Client: The target is a C40 family peptidase from Tsukamurella, possibly just one domain of it: MQAALSRTGLPYSYGSAGPNSFDCSGLVYWSMKQAGMSVPRDSYGQLGGGRPVPVADLQPGDVVIYNGGSHAALYIGSGKVVHSVNYGTPVKVSPLNEMSVYAVRRY

The starting binder is a nanobody, numbered sequentially along its chain: DVQLQESGGGLVQAGGSLRLSCAASGSVLSLFSMGWWRQAPGKEREFVARIDRGGRTNLADSVKGRFTISIDSAENTLALQMNRLKPEDTAVYYCFAVLDEVYWGQGTQVTVSS

Modelled complex:
Amino acid sequence: MQAALSRTGLPYSYGSAGPNSFDCSGLVYWSMKQAGMSVPRDSYGQLGGGRPVPVADLQPGDVVIYNGGSHAALYIGSGKVVHSVNYGTPVKVSPLNEMSVYAVRRY
Amino acid sequence: DVQLQESGGGLVQAGGSLRLSCAASGSVLSLFSMGWWRQAPGKEREFVARIDRGGRTNLADSVKGRFTISIDSAENTLALQMNRLKPEDTAVYYCFAVLDEVYWGQGTQVTVSS
């Protein structure tokens, strides 16, 4: 958890998994690696791994998948996620429901 | 709410220095990080530097060794010391802060003449 929050303000770069730039699944991948956990590198793999969690049971550290699998974020509690969205946008905190949640995975 | 006000921009000769400041007002206790992005005319906004609440810094490769980011806790201000400025550094510099969302300042113009 803390690993992803330590990266706020850093740029998006397609295919990047840190430490200084990230795509969406790259931020998740890098952050989980800092916690000693291995998750798949891309968001579709992250959707398919771990175990499913109902949105009502979200806990910090859960992987939130959006857009049918094409976007991934990390839940940080209090109805918020941290993610790397797109070029020109810093790694940031956003409301969980700014986009429609597709799935939640816990590793 | 958080409001950010940049200052310190201006016109400077190549090889010169400028120090940008960003004054944060409002509720800043939940701050994750602050920093700068910049945008030159006709170009996309690009990352310059950030600092987190633990004091860890990151700078873009294009400015490493020339720019230093710091926080002045006595005045609650973020600073960007820019040395050995180049014409390529000419841009509007936007301060940002990451809390429950990203807050941006209005920008300050930095112009480096050859």
């Amino acid at each position: 958890m803390q690993a992803a929050l330590s990266r706020t303000g850093l740029p998006y770069s397609y295919g990047s998994a840190g430490p200084n730039s990230f795509d969406c699944s790259g931020l998740v991948y890098w952050s989980m690696k800092q916690a000693g956990m291995s998750v798949p590198r891309d968001s579709y793999g992250q959707l398919g791994g771990g175990r499913p969690v109902p949105v009502a049971d979200l806990q910090p550290g859960d992987v939130v998948i959006y857009n049918g699998g094409s976007h991934a974020a990390l839940y940080i509690g209090s109805g918020k996620v941290v993610h790397s969205v797109n070029y020109g946008t810093p790694v940031k905190v956003s409301p969980l429901n700014e986009m429609s949640v597709y799935a939640v995975r816990r590793y | 709410d958080v409001q950010l006000q940049e200052s310190g921009g201006g016109l400077v000769q190549a090889g010169g220095s400028l120090r940008l400041s960003c004054a944060a007002s409002g509720s800043v206790l939940s701050l994750f990080s602050m920093g700068w992005w910049r945008q030159a005319p006709g170009k996309e906004r690009e990352f310059v530097a950030r600092i987190d609440r633990g004091g860890r810094t990151n700078l873009a490769d294009s400015v490493k060794g020339r720019f230093t980011i710091s926080i002045d806790s006595a005045e609650n201000t973020l600073a960007l010391q820019m040395n050995r400025l180049k014409p390529e550094d000419t841009a509007v510099y936007y301060c940002f802060a990451v809390l429950d969302e990203v807050y941006w300042g209005q920008g300050t113009q930095v112009t480096v003449s050859s």

Which part of the target are we looking at?

Consultant: The site includes helical Leu5, Ser6 and Arg7, loop residues Thr8 to Pro11, Asn20 and Tyr87 to Pro90, and strand residues Lys80, Val91 to Val93 and Pro95. All structures and binding outcomes here are computed estimates, and none has been measured.

Client: What does F96N do in the nanobody's CDR3?

Consultant: The mutant is more likely to bind, by the model, and becomes the current lead. The starting design has no reliable pose, whereas this one settles with Asn96 just brushing target Pro90. So faint a contact hardly explains the gain; removing the bulky ring may matter more.

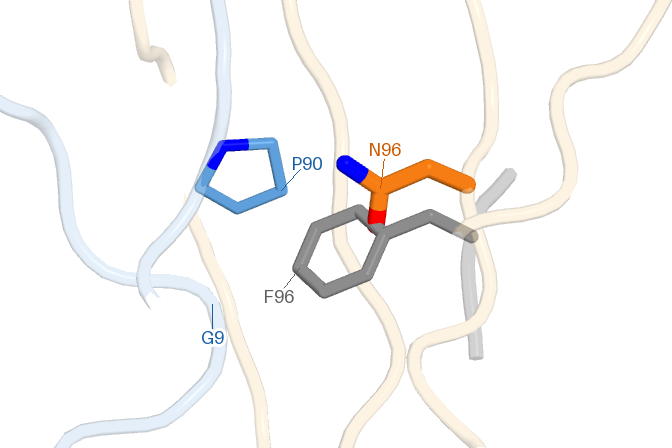
F96N near target Gly9 and Pro90, with the old side chain gray, the new one orange and target residues blue. Dashes in these pictures mark polar contacts in a single prediction; the text follows the consensus of the predictions, so the two can differ.

Client: And N96F/V102T, both in CDR3?

Consultant: It ranks lower. In the lead, binder Val102 rests against target Pro90 and Lys92, but the mutant has no dependable pose. Either the returning phenylalanine or threonine's hydroxyl on a nonpolar surface could be responsible.

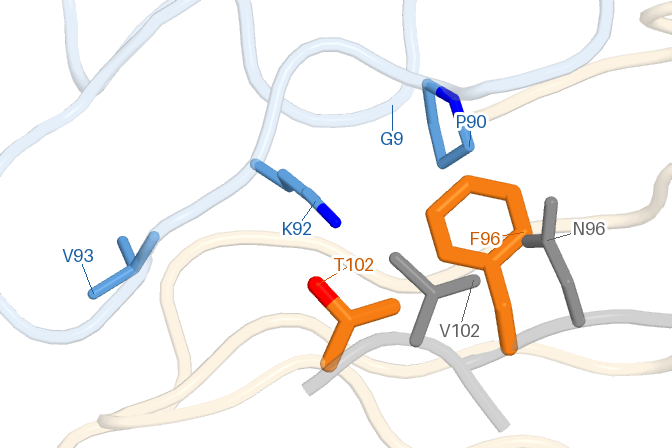
N96F/V102T beside target Gly9, Pro90, Lys92 and Val93.

Client: How about F32I in CDR1 with N58D in CDR2?

Consultant: That is a much poorer predicted binder. Binder Phe32 normally covers target Leu5, Thr8 and Val93, while Asn58 lies against target Leu10 and hydrogen-bonds to Asn20. The model cannot place the mutant with confidence. One substitution removes a flat ring and the other a hydrogen-bond donor, and their effects cannot be separated.

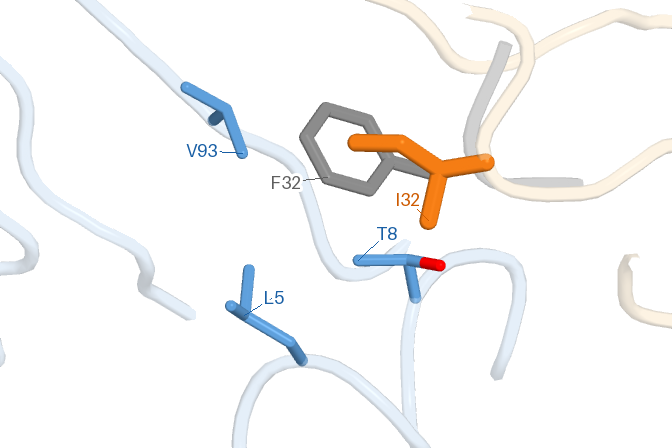
F32I with target Leu5, Thr8 and Val93.

Client: What happens with R56E/D100N, in CDR2 and CDR3?

Consultant: It ranks about level with the lead, so neither substitution is kept. Binder Arg56 only grazes target Ser6, whereas Glu56 forms a salt bridge with target Arg7. Binder residue 100 skims target Lys80 and Val93 either way. The bridge may be worth little, or losing the aspartate's charge may offset it.

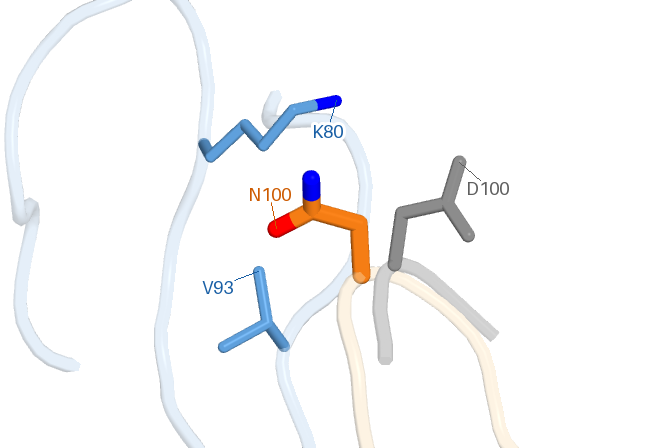
D100N with target Lys80 and Val93.

Client: And S33W/L99F, in CDR1 and CDR3?

Consultant: The modelled interaction gets much weaker. Binder Ser33 hydrogen-bonds to both the backbone and side chain of target Thr8, and Leu99 has only a glancing contact with target Val93. No convincing pose remains in the mutant. Tryptophan probably cannot fit where the small hydroxyl sits, though Phe99 may contribute.

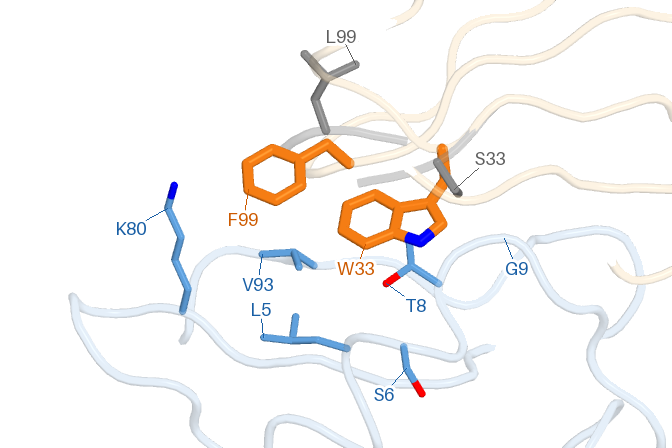
S33W/L99F among target Leu5, Ser6, Thr8, Gly9, Lys80 and Val93.

Client: What about V102L alone?

Consultant: It scores above the current lead and replaces it. Like valine, Leu102 leans on target Pro90 and Lys92. Elsewhere, binder Asp100 gains a backbone hydrogen bond to target Lys80 and Glu101 gains a salt bridge to it, while binder Val98 leaves Pro90. The longer side chain seems to reseat CDR3 so that it reaches the lysine.

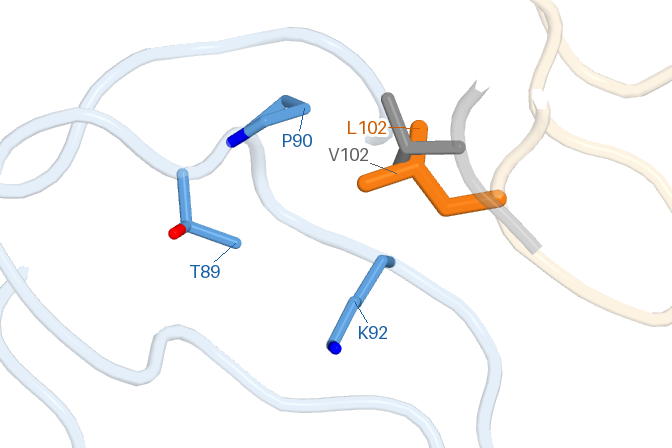
V102L against target Thr89, Pro90 and Lys92.

Client: How does S33I/L99I fare?

Consultant: It ranks far lower. Binder Ser33's hydrogen bonds to target Thr8 and Leu99's light touch on Val93 give way to an uncertain pose. Isoleucine has no hydroxyl for those bonds, which is a plausible cause, but position 99 again changes alongside.

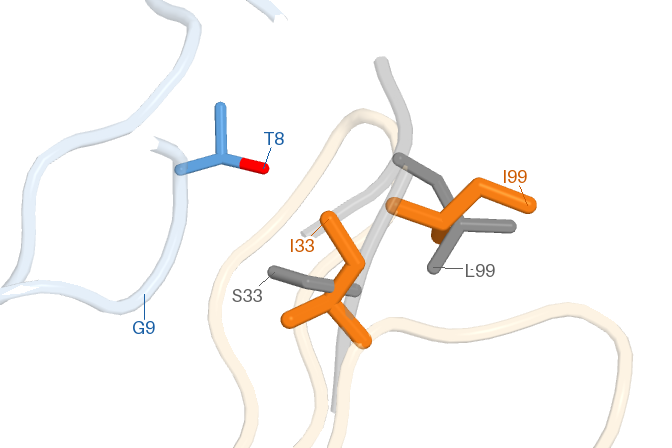
S33I/L99I with target Thr8 and Gly9.

Client: And E101W in CDR3?

Consultant: By the model, it is far less likely to bind. Trp101 lies against target Pro95 but gives up the glutamate's salt bridge to Lys80. Binder Arg56 also ends up near the like-charged target Arg7. Extra nonpolar contact appears to be a poor trade for the charge pair.

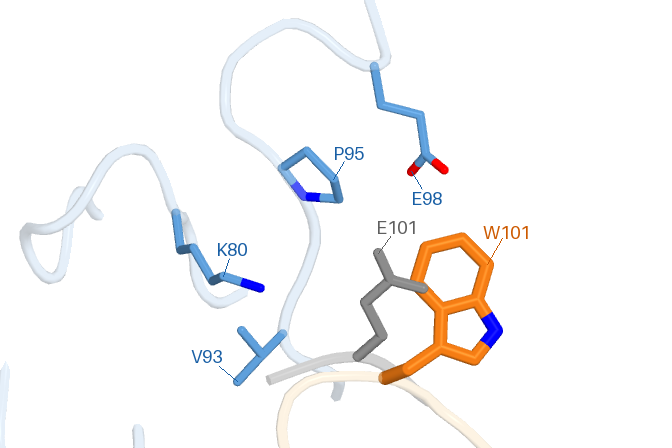
E101W with target Lys80, Val93, Pro95 and Glu98.

Client: What comes of L99N/L102Y?

Consultant: It scores far below the lead. Binder Leu99 only brushes target Val93, while Leu102 sits firmly on Pro90 and Lys92, and the mutant has no trustworthy pose. Position 102 has more contact to lose, but this pair alone cannot assign the cause.

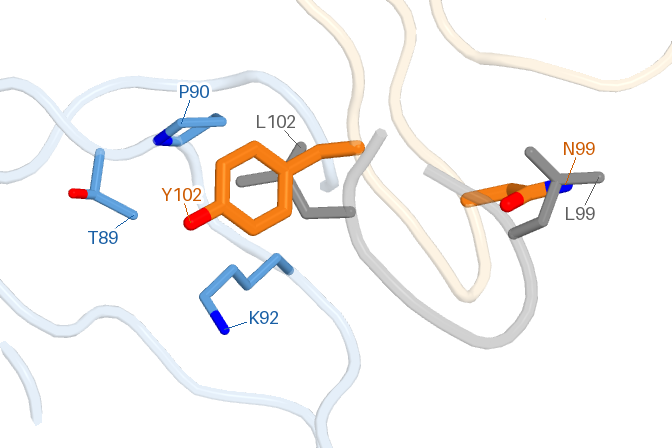
L99N/L102Y with target Thr89, Pro90 and Lys92.

Client: And F32E/E101D?

Consultant: The modelled interaction gets weaker. Glu32 keeps only target Thr8 from the ring's contacts, losing Leu5 and Val93. The shorter Asp101 no longer bridges to target Lys80 and just grazes Val93. A charge beside a nonpolar patch and an acid with too little reach could both be costly.

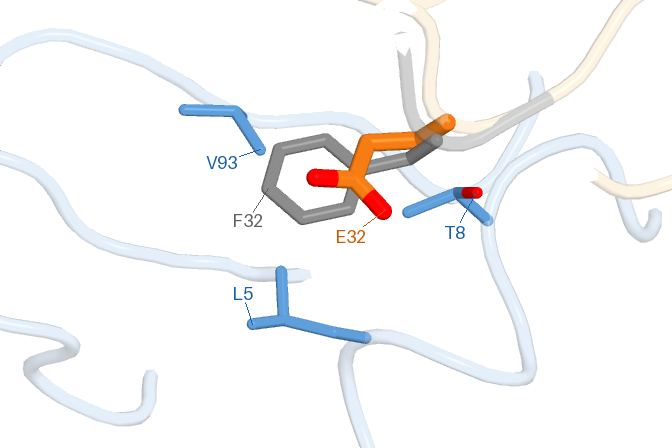
F32E with target Leu5, Thr8 and Val93.

Client: What does R50P do in CDR2?

Consultant: It makes a far poorer predicted binder. Binder Arg50 hydrogen-bonds to the backbone of target Ser6 and Thr8 and stretches across Gly9 and Leu10, despite the nearby positive charge of Arg7. With proline, the model finds no secure placement. Proline cannot donate those bonds and may also distort the nanobody's strand.

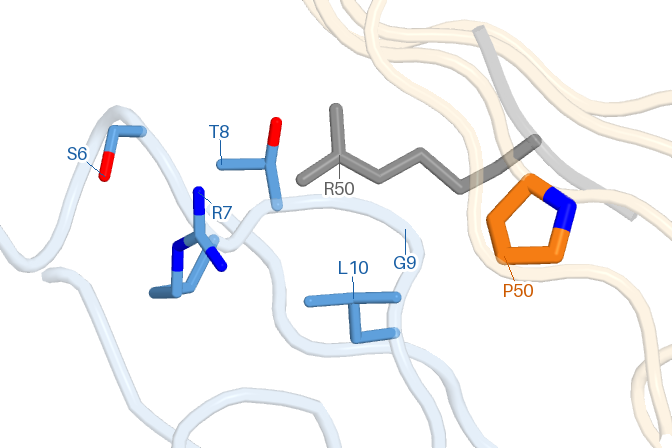
R50P laid onto the earlier design's pose, with target Ser6 to Leu10.

Client: How about F32H/R56E?

Consultant: This mutant ranks higher, and both substitutions carry forward in the current lead. His32 stays on target Leu5 and Thr8 but lets go of Val93. Binder Arg56 has no consistent partner in the previous lead, whereas Glu56 pairs with target Arg7. That charge match is attractive, but either substitution could account for the gain.

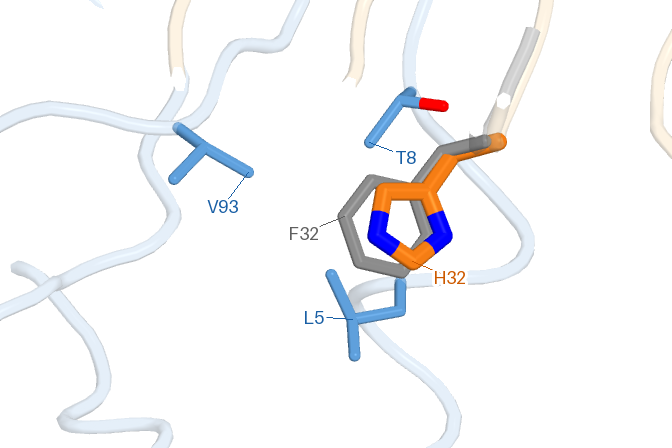
F32H with target Leu5, Thr8 and Val93.

Client: And R50D?

Consultant: The modelled interaction becomes much weaker. Aspartate might seem a better neighbor for target Arg7, yet the pose becomes unreliable. It can neither donate binder Arg50's hydrogen bonds to the Ser6 and Thr8 backbone nor match its reach over Gly9 and Leu10. Those contacts apparently outweigh the repulsion.

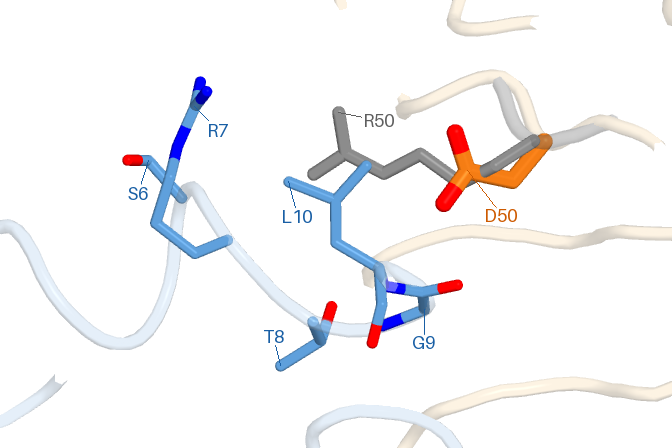
R50D laid onto the earlier design's pose, with target Ser6 to Leu10.

Client: What about H32Y?

Consultant: It scores below the lead. Tyr32 keeps target Leu5 and Thr8 and adds Val93, but neighboring binder Ser33 loses its close packing against Thr8. The larger ring may nudge CDR1 out of its preferred seat.

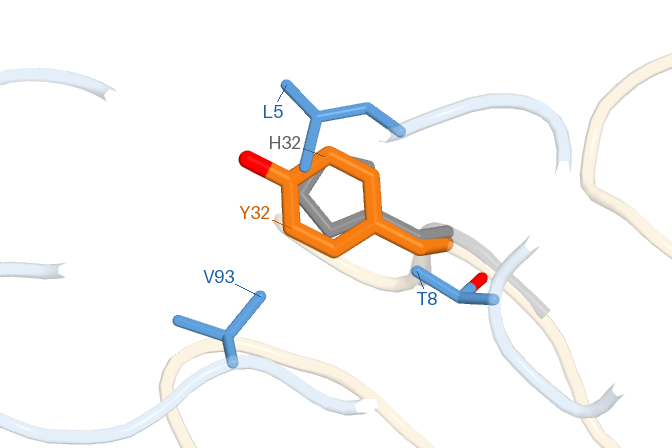
H32Y with target Leu5, Thr8 and Val93.

Client: And L102Y by itself?

Consultant: It is much less likely to bind, by the model. Leucine's fit against target Pro90 and Lys92 is replaced by no clear pose at all. Tyrosine therefore does this without any change at binder position 99, perhaps because its rigid ring is too large for the space.

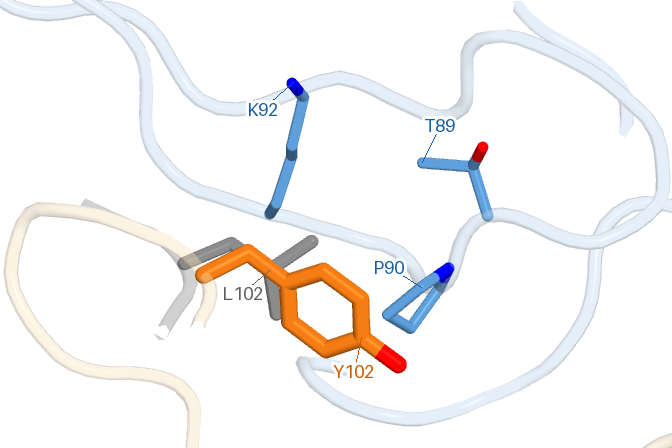
L102Y with target Thr89, Pro90 and Lys92.

Client: How does S33R/L102F compare?

Consultant: It ranks far below the lead. The substitutions remove binder Ser33, which nestles against target Thr8 and hydrogen-bonds to it, and Leu102, which covers Pro90 and Lys92. The model cannot settle on a pose. Both replacements are bulkier, so crowding at either place is plausible.

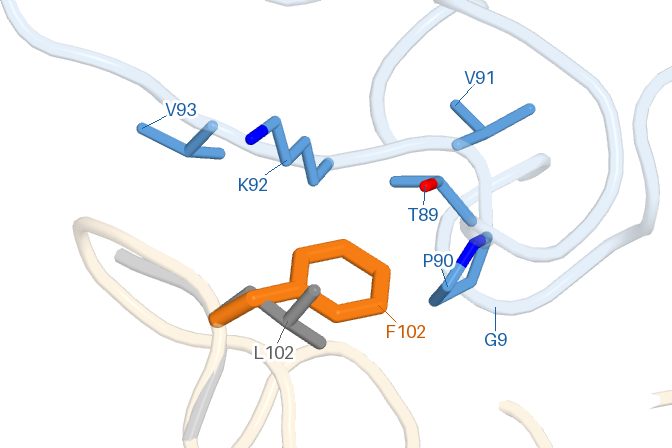
L102F laid onto the earlier design's pose, with target Gly9 and Thr89 to Val93.

Client: And L102A?

Consultant: It is a much poorer predicted binder. Ala102 still meets target Pro90 but no longer Lys92. Binder Val98 now contacts both, and Asp100 swaps its backbone hydrogen bond to target Lys80 for a salt bridge. In CDR1, His32 loses target Leu5 and Ser33 loses its packing on Thr8. Leucine seems to act as a spacer that positions the wider interface.

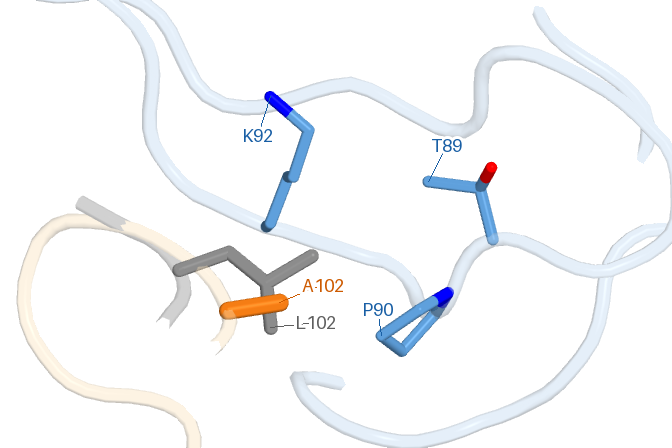
L102A with target Thr89, Pro90 and Lys92.

Client: What happens with R50N/V98L?

Consultant: It scores well below the lead, by a wide margin. Binder Arg50 normally grips the target backbone at Ser6 and Thr8, and Val98 sits against Thr8 and Val93, but the mutant has no credible pose. Asparagine can donate hydrogen bonds yet is probably too short. Leu98's share of the loss is unknown.

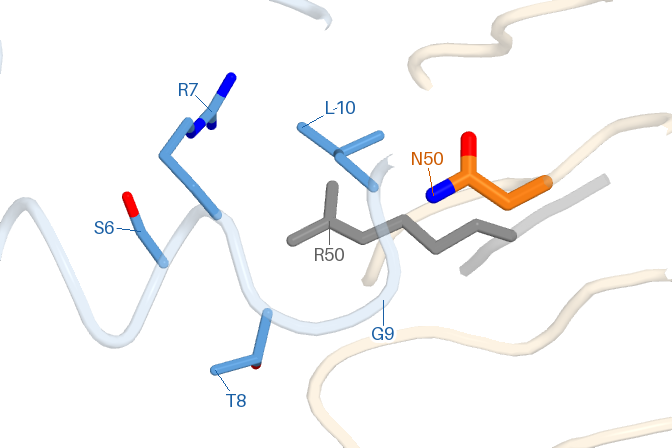
R50N with target Ser6 to Leu10.

Client: And H32F?

Consultant: It ranks lower. Phe32 touches target Val93 as well as Leu5 and Thr8, so the amount of contact does not explain the result. Because binder Glu56 stays in place, this shows that histidine itself is preferred here, possibly for its smaller, more polar ring.

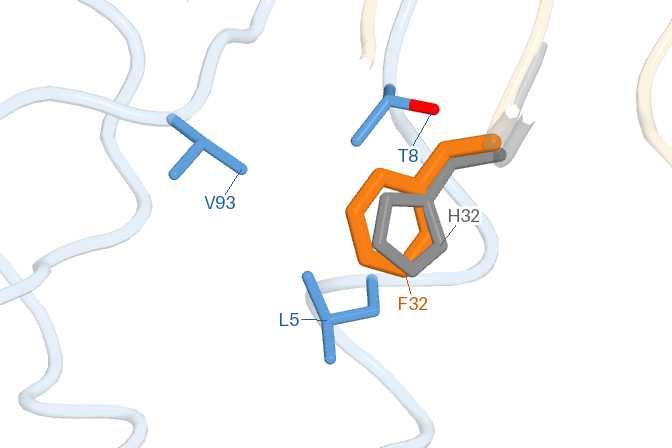
H32F with target Leu5, Thr8 and Val93.

Client: Which design comes out best overall?

Consultant: The lead carrying F32H/R56E/F96N/V102L. It ranks far above the start and has a confidently predicted interface. Its sequence is: DVQLQESGGGLVQAGGSLRLSCAASGSVLSLHSMGWWRQAPGKEREFVARIDRGGETNLADSVKGRFTISIDSAENTLALQMNRLKPEDTAVYYCNAVLDELYWGQGTQVTVSS

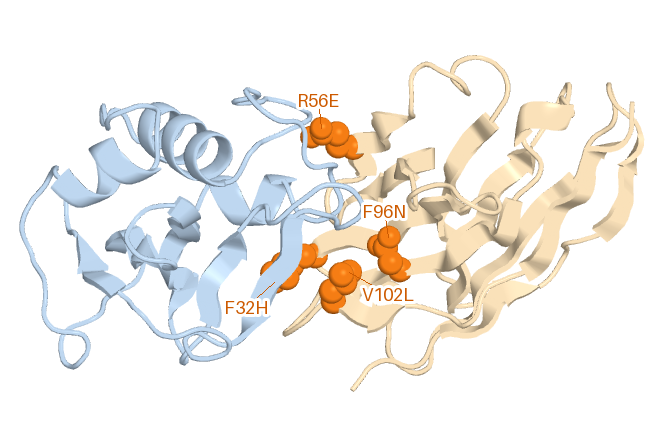
The whole final complex, with the target pale blue, the binder pale orange and side chains that differ from the start as orange spheres.

Client: So what does this target want from a binder?

Consultant: Along target Leu5 to Leu10, the predictions favor hydrogen-bond donors of the right length and a compact ring. Binder Arg50 reaches the backbone, and every replacement tried loses the pose. Small Ser33 bonds to Thr8, though its replacements always come with another substitution. At binder position 32, histidine is preferred over phenylalanine and tyrosine.

Against target Pro90 and Lys92, they favor a medium aliphatic side chain at binder position 102: leucine ranks above valine, and far above alanine or tyrosine. Nearby, position 96 does better with asparagine than phenylalanine. For the target's positive charges, they favor binder Glu101 facing Lys80. Glu56 facing Arg7 also fits, although its own benefit is never isolated.

The rest of the modelled interface includes binder Asn58 at target Leu10 and Asn20, Val98 at Thr8 and Val93, and Asp100's backbone bond to Lys80. The nanobody framework takes part too: Trp37, Phe47 and Trp104 lie against the target loops around Pro11 and Pro90, and Arg45 hydrogen-bonds to the Gly88 backbone. None of those framework positions is varied.

The predictions argue against shortening binder residue 50, putting bulk at 33, making 102 tiny or aromatic, and trading the salt bridge at 101 for nonpolar contact.